The target was salivary protein 15b from Phlebotomus.

Target sequence: MKYLGLALISAVFLIGTCQAETPSQKCEEKYKENAERKACIHHCKYQYYGFIDVNYNIAQPEIRKFSNVLMDYGVVDRSKKRELKKVMHDCAKKIKKEARTGDHWLNCRTSIDYYRCVLTSKLIGPQRFDKAIQDYDKTISV

Starting minibinder sequence: MTKQERKEYLTKIYEKQEKKLIAKIDVVFNQKRAAYKQILAYKAEGSPDAKKQIKKLWKKLDALEATHQALVDKLVPVNQKKEELANQ

All structures were computed rather than measured, and every effect on binding is a prediction drawn from them.

The first variant combined Phe29Val and Lys37Thr in the binder's first helix, and its predicted interface was worse than that of the starting design, which remained the reference. Phe29 had rested against target Lys94, Ile95 and Asp113, whereas Lys37 had only grazed target Glu98. The variant could not be placed reliably on the target. Valine may have been too small to replace the aromatic ring, although neither mutation was tested alone.

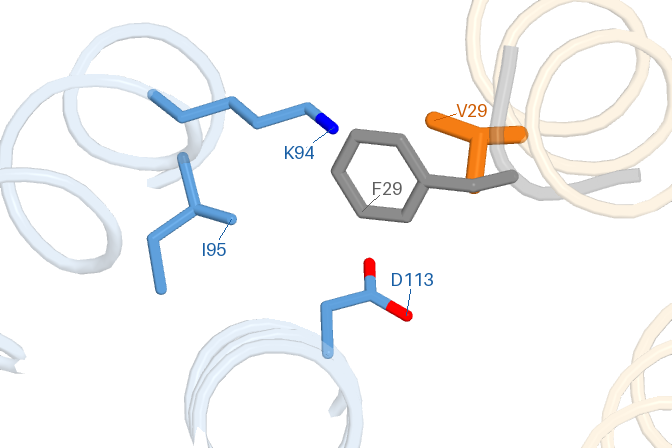
Phe29Val beside target Lys94, Ile95 and Asp113, with the old side chain in gray, the new one in orange and target residues in blue. Here and below, any dashes link polar atoms that lie close in one sampled model; a bond that most other predictions lack is treated as absent in the text.

After Glu18Arg and Leu40Arg, both in helix 1, the binder was predicted to hold the target far more tightly. Leu40 had lain against target Thr101 and Leu106. Arg40 kept the Leu106 contact and, despite approaching the positive Arg100 of the target, formed salt bridges to its Glu98 and Asp103 and hydrogen bonds to its Asn107 and Glu98 backbone. Arg18 packed against target Lys122, which Glu18 had scarcely reached. Either mutation could have contributed, and both were carried into the new reference.

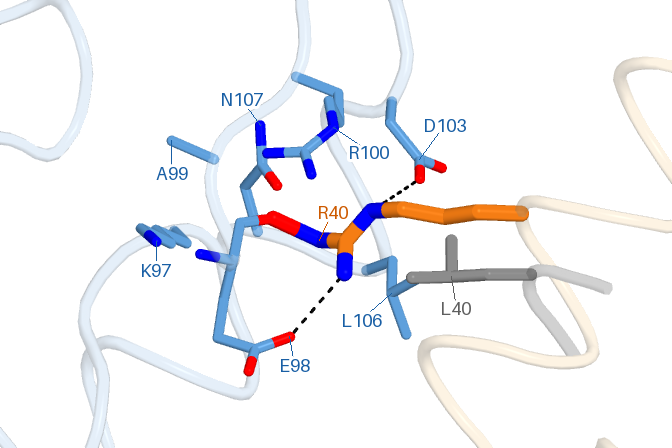
Leu40Arg with target Glu98, Arg100, Asp103, Leu106 and Asn107.

When Asp62Ser and Glu65Arg were put into helix 2, predicted affinity fell sharply. The binder's Asp62 and Glu65 had formed salt bridges with target Arg109 and Arg116, respectively. No dependable complex was obtained for the variant, but removing both acids and adding a positive charge near these arginines plausibly replaced attraction with repulsion. The pair was dropped.

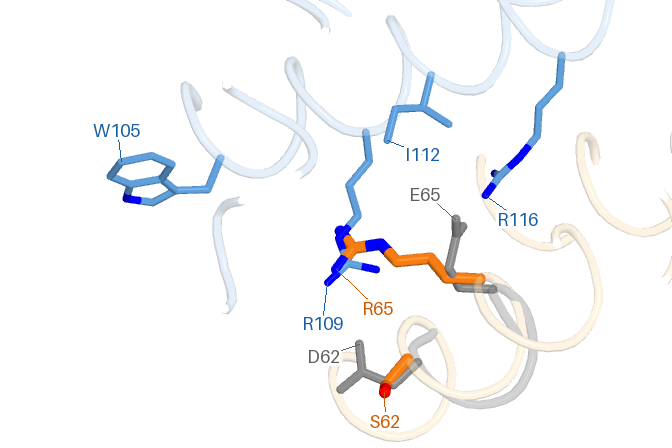
Glu65Arg and Asp62Ser, laid onto the earlier design's pose, with target Trp105, Arg109, Ile112 and Arg116.

With Leu61Met applied in helix 2, modelled binding was greatly reduced, and leucine was retained. Leu61 had made only glancing contact with target Leu106 and Arg109. Met61 packed against that arginine, which also gained a salt bridge from binder Glu65. However, binder Arg33 lost its bridge to target Glu98, and binder Tyr36 lost contact with target Thr110 and Asp113. The longer side chain may have improved its own fit at the expense of helix 1.

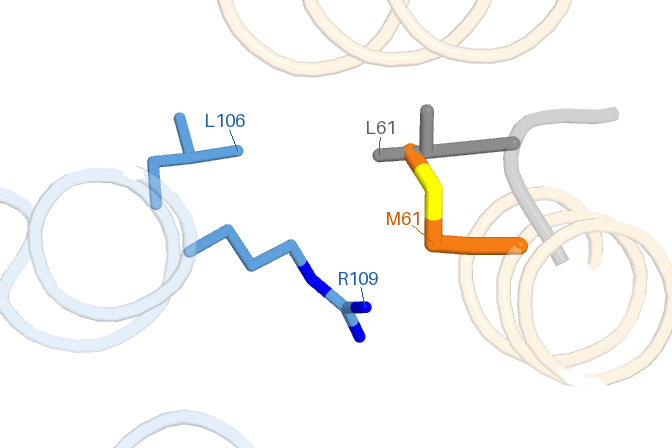
Leu61Met next to target Leu106 and Arg109.

Glu65Tyr, in helix 2, was predicted to hinder binding severely and was not kept. Glu65 had paired with target Arg116 while lying near the like-charged target Asp113. Tyrosine would remove both the attraction and the repulsion, and the variant's position on the target was uncertain. Together with the earlier variant containing Glu65Arg, this suggested that the acid was worth more than its repulsion cost, although added bulk could also have mattered.

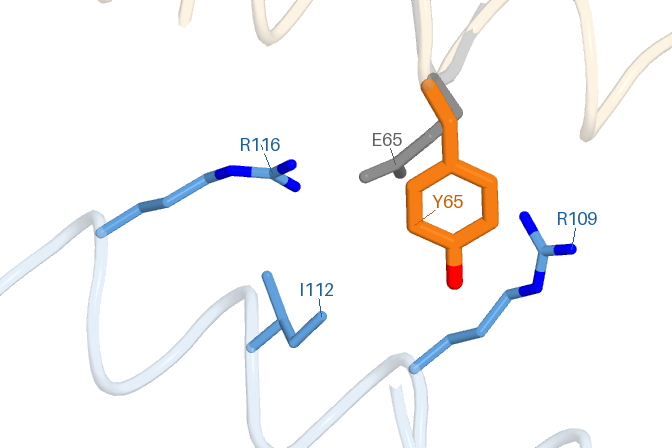
Glu65Tyr, superimposed on the earlier design's pose, with target Arg109, Ile112 and Arg116.

Relative to the reference, Arg18Lys in helix 1 was expected to bind much worse, so arginine stayed. Lysine preserved the charge and still leaned on target Lys122. The losses lay farther along the helix: binder Tyr36 left target Thr110, and binder Arg40 exchanged its packing and backbone hydrogen bond at target Glu98 for contact with target Thr101. The contacts at position 18 did not explain so large an effect.

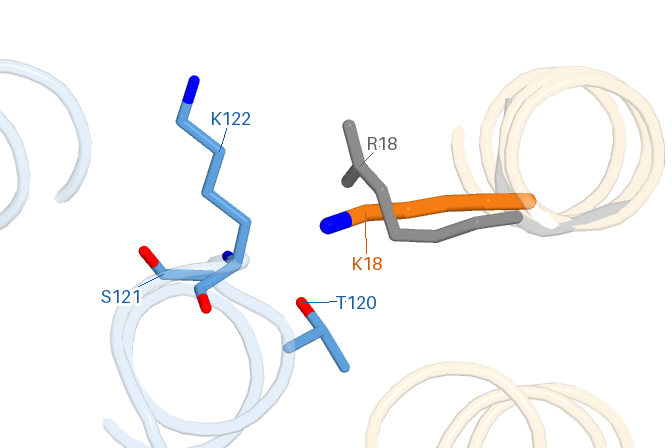
Arg18Lys alongside target Thr120, Ser121 and Lys122.

The computed interface for Tyr36Ala, in helix 1, was better than that of the reference. Tyr36 had covered target Leu106, Arg109 and Thr110 and hydrogen-bonded to target Asp113, while alanine merely brushed the first two. Target Arg109 also lost its contacts with binder Trp58 and Asp62. These losses offered no explanation for the gain, though a smaller residue may have let the helices settle with less strain. This variant became the reference.

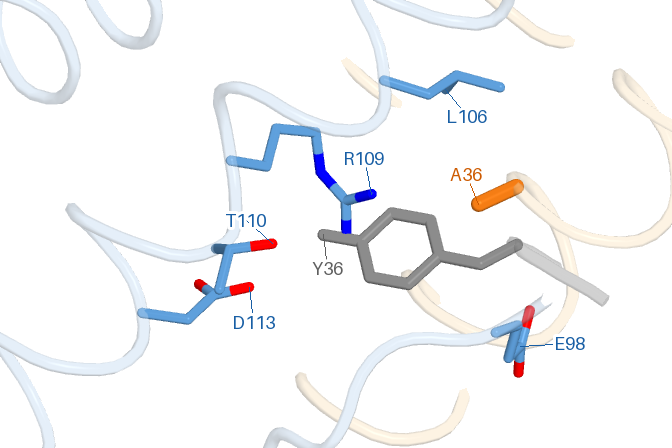
Tyr36Ala facing target Glu98, Leu106, Arg109, Thr110 and Asp113.

After Arg40Trp in helix 1 and Glu83Asp in helix 2, the modelled binder held the target far more loosely. Arg40 had engaged target Asp103, Leu106 and Asn107, and Glu83 had formed a salt bridge with target Arg128. Tryptophan lacks arginine's charge, and aspartate has less reach than glutamate, so both ends of the interface may have suffered. The variant gave no trustworthy pose, the two effects could not be separated, and neither mutation was kept.

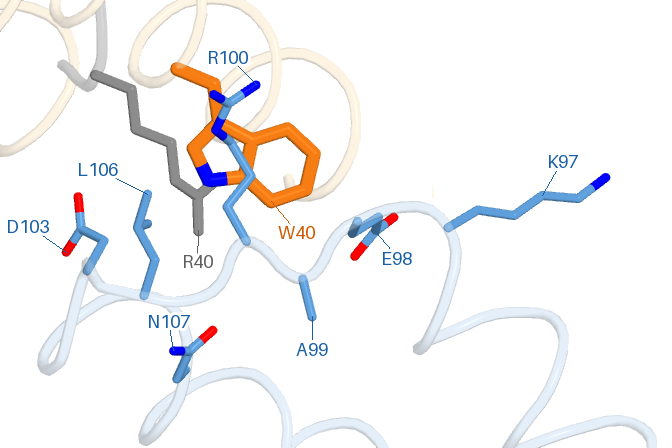
Arg40Trp among target Glu98, Arg100, Asp103, Leu106 and Asn107.

When Leu75Val was introduced into helix 2, predicted affinity rose, and the mutation joined the reference. Both side chains sat against target Thr120. With valine, however, binder Arg18 and Asn79 gained hydrogen bonds to the backbone of target Thr120 and Ser121, respectively. The shorter hydrophobic residue probably allowed its polar neighbours to approach the target's main chain while preserving its own contact.

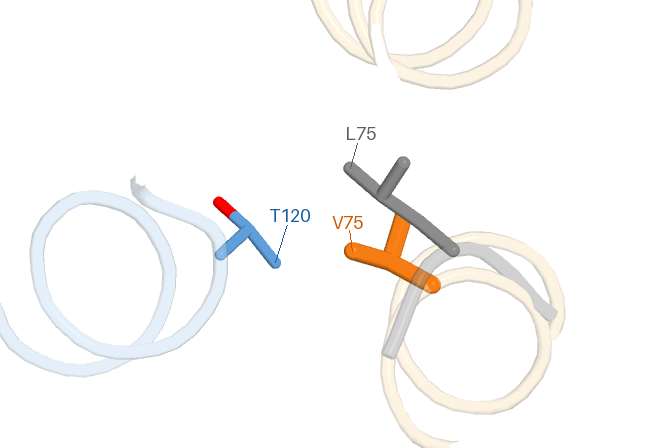
Leu75Val opposite target Thr120.

With Ile22Val applied in helix 1, binding was predicted to be roughly maintained. Isoleucine and valine each made only marginal contact with target Thr120, so the missing methyl group apparently contributed little at this edge of the interface. The reference kept isoleucine.

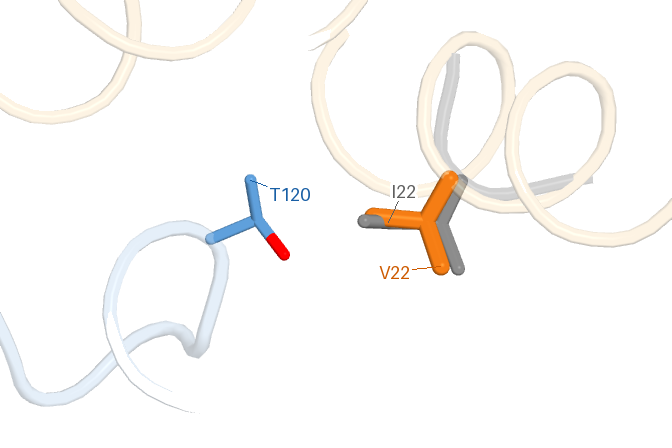
Ile22Val near target Thr120.

Asp26Gln in helix 1 together with Gln69Tyr in helix 2 hindered predicted binding, and the pair was set aside. The salt bridge from Asp26 to target Lys94 became a hydrogen bond from neutral glutamine. Gln69 had hydrogen-bonded to target Arg116, which tyrosine only skimmed. Each mutation thus appeared to weaken a polar interaction with a basic target residue, and their separate shares were unknown.

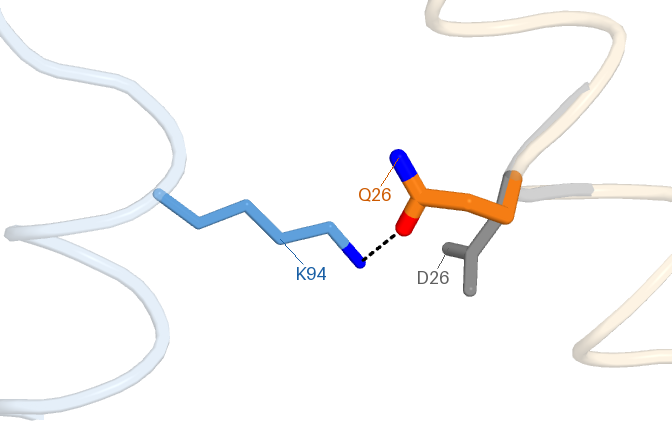
Asp26Gln with target Lys94.

Compared with the reference, Trp58Gln in helix 2 was expected to bind far worse. Trp58 had nestled against target Trp105 and Leu106, whereas glutamine found no lasting partner. A smaller, polar side chain was presumably unable to bury this hydrophobic patch as the broad indole ring had. Tryptophan was retained.

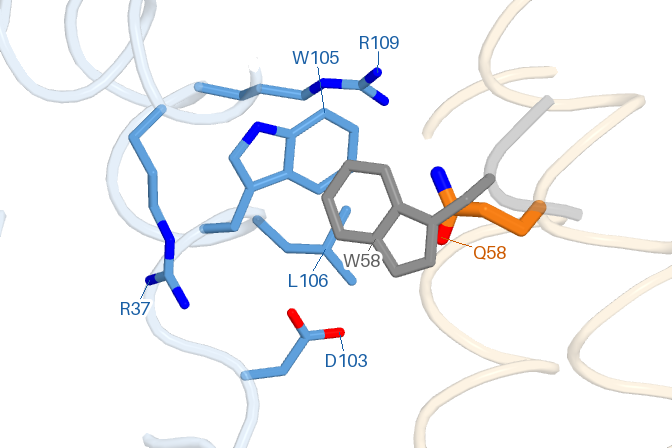
Trp58Gln with target Arg37, Asp103, Trp105, Leu106 and Arg109.

The predicted interface for Arg33Lys, in helix 1, was about equal to that of the reference, which stayed unchanged. Arg33 had formed a salt bridge with target Glu98, and lysine made no persistent contact. Meanwhile, binder Asp62 and Glu65 both gained bridges to target Arg109, and binder Lys32 no longer lay close to that positive charge. These changes may have offset the loss.

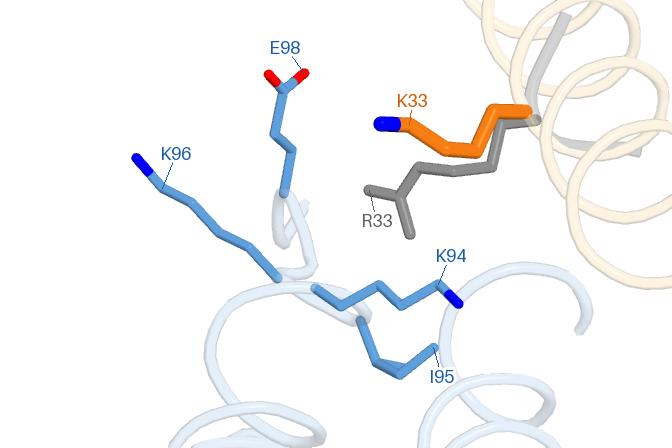
Arg33Lys beside target Lys94, Ile95, Lys96 and Glu98.

After Lys32His in helix 1, the binder was computed to hold the target more loosely. Lys32 had bridged to target Asp113 despite the nearby target Arg109 and Arg116. Histidine instead packed against and hydrogen-bonded to Arg109, which gained a bridge from binder Glu65 but lost contact with binder Leu61. The distant bridge from binder Glu83 to target Arg128 also disappeared. A largely neutral ring seemed a poor substitute for lysine's charge and reach, and it was not adopted.

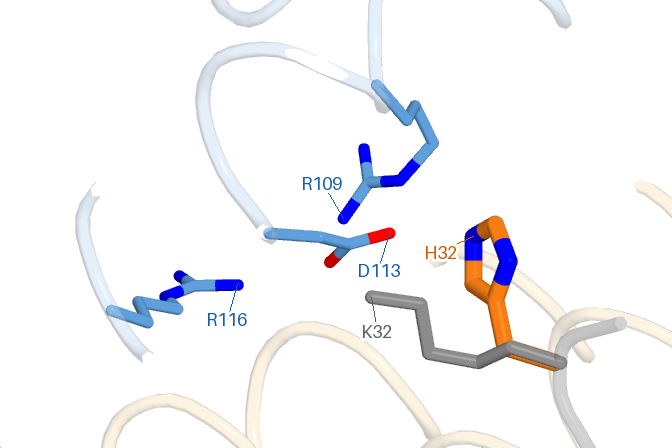
Lys32His amid target Arg109, Asp113 and Arg116.

When Val75Asn and Asn79Met were placed in helix 2, predicted affinity dropped steeply, and the reference stood. Val75 had contacted target Thr120, while Asn79 had touched target Pro126 and hydrogen-bonded to the backbone of target Ser121. The variant's binding mode was unresolved. Asparagine put a polar amide at a packing position and methionine could not donate the backbone hydrogen bond, so either might have been responsible.

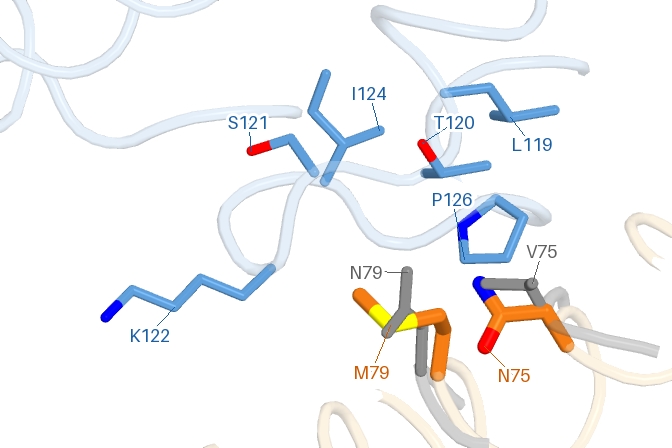
Asn79Met and Val75Asn with target Leu119, Thr120, Ser121 and Pro126.

With Arg18Trp applied in helix 1, modelled binding was essentially maintained, and arginine remained in the reference. Tryptophan kept the hydrogen bond to the backbone of target Thr120 and the contact with target Lys122, and also reached target Ser121. Binder Asp62 and Glu65 gained bridges to target Arg109. Given the earlier lysine result, albeit in a different background, a flat hydrogen-bond donor may have mattered more here than positive charge.

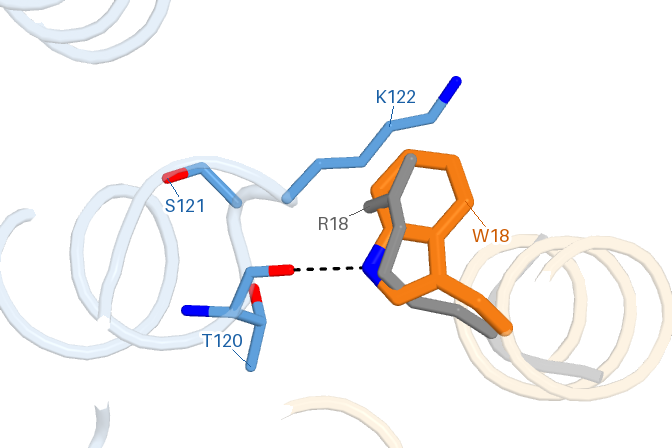
Arg18Trp next to target Thr120, Ser121 and Lys122.

Lys20Gly, in helix 1, was predicted to be about neutral for binding and was not carried forward. Neither residue made sustained contact with the target, although binder Arg40 came to lie against the like-charged target Arg100. Glycine tends to destabilize helices, but no such cost was evident in this comparison.

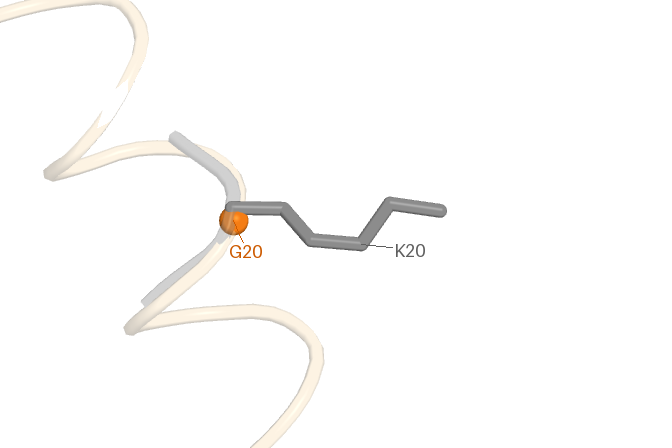
Lys20Gly, with no target residue near enough to be drawn.

The best design overall carried Glu18Arg, Tyr36Ala, Leu40Arg and Leu75Val, and was predicted to bind far better than the starting design, with a confidently modelled interface.

Final binder sequence: MTKQERKEYLTKIYEKQRKKLIAKIDVVFNQKRAAAKQIRAYKAEGSPDAKKQIKKLWKKLDALEATHQALVDKVVPVNQKKEELANQ

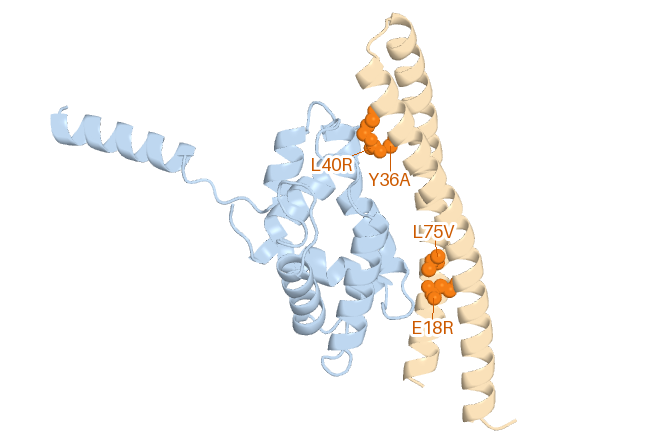
The final complex, with the target in pale blue, the binder in pale orange and side chains that differ from the start as orange spheres.

Overall, the predictions favored large hydrophobic side chains at selected sites: binder Trp58 against target Trp105 and Leu106 and, less certainly, binder Phe29 against target Lys94 and Ile95. They also favored complementary charges, most clearly binder Glu65 opposite target Arg116 and binder Lys32 opposite target Asp113. Support for binder Asp26 and Glu83, facing target Lys94 and Arg128, came only from paired mutations. The same was true of the binder's hydrogen-bonding Gln69 and Asn79 and of its Arg40, which had no steady contact in the final model.

Near target Thr120 to Lys122, the models preferred a compact valine at binder position 75 and arginine or tryptophan, rather than lysine, at position 18. Elsewhere on the binder, alanine outperformed tyrosine at 36 and leucine outperformed methionine at 61, so more contact was not always an advantage, while positions 20, 22 and 33 tolerated the mutations tried. The predictions argued against replacing hydrophobic packing residues with polar ones, removing the charges facing target Asp113 and Arg116, and adding bulk beside target Arg109.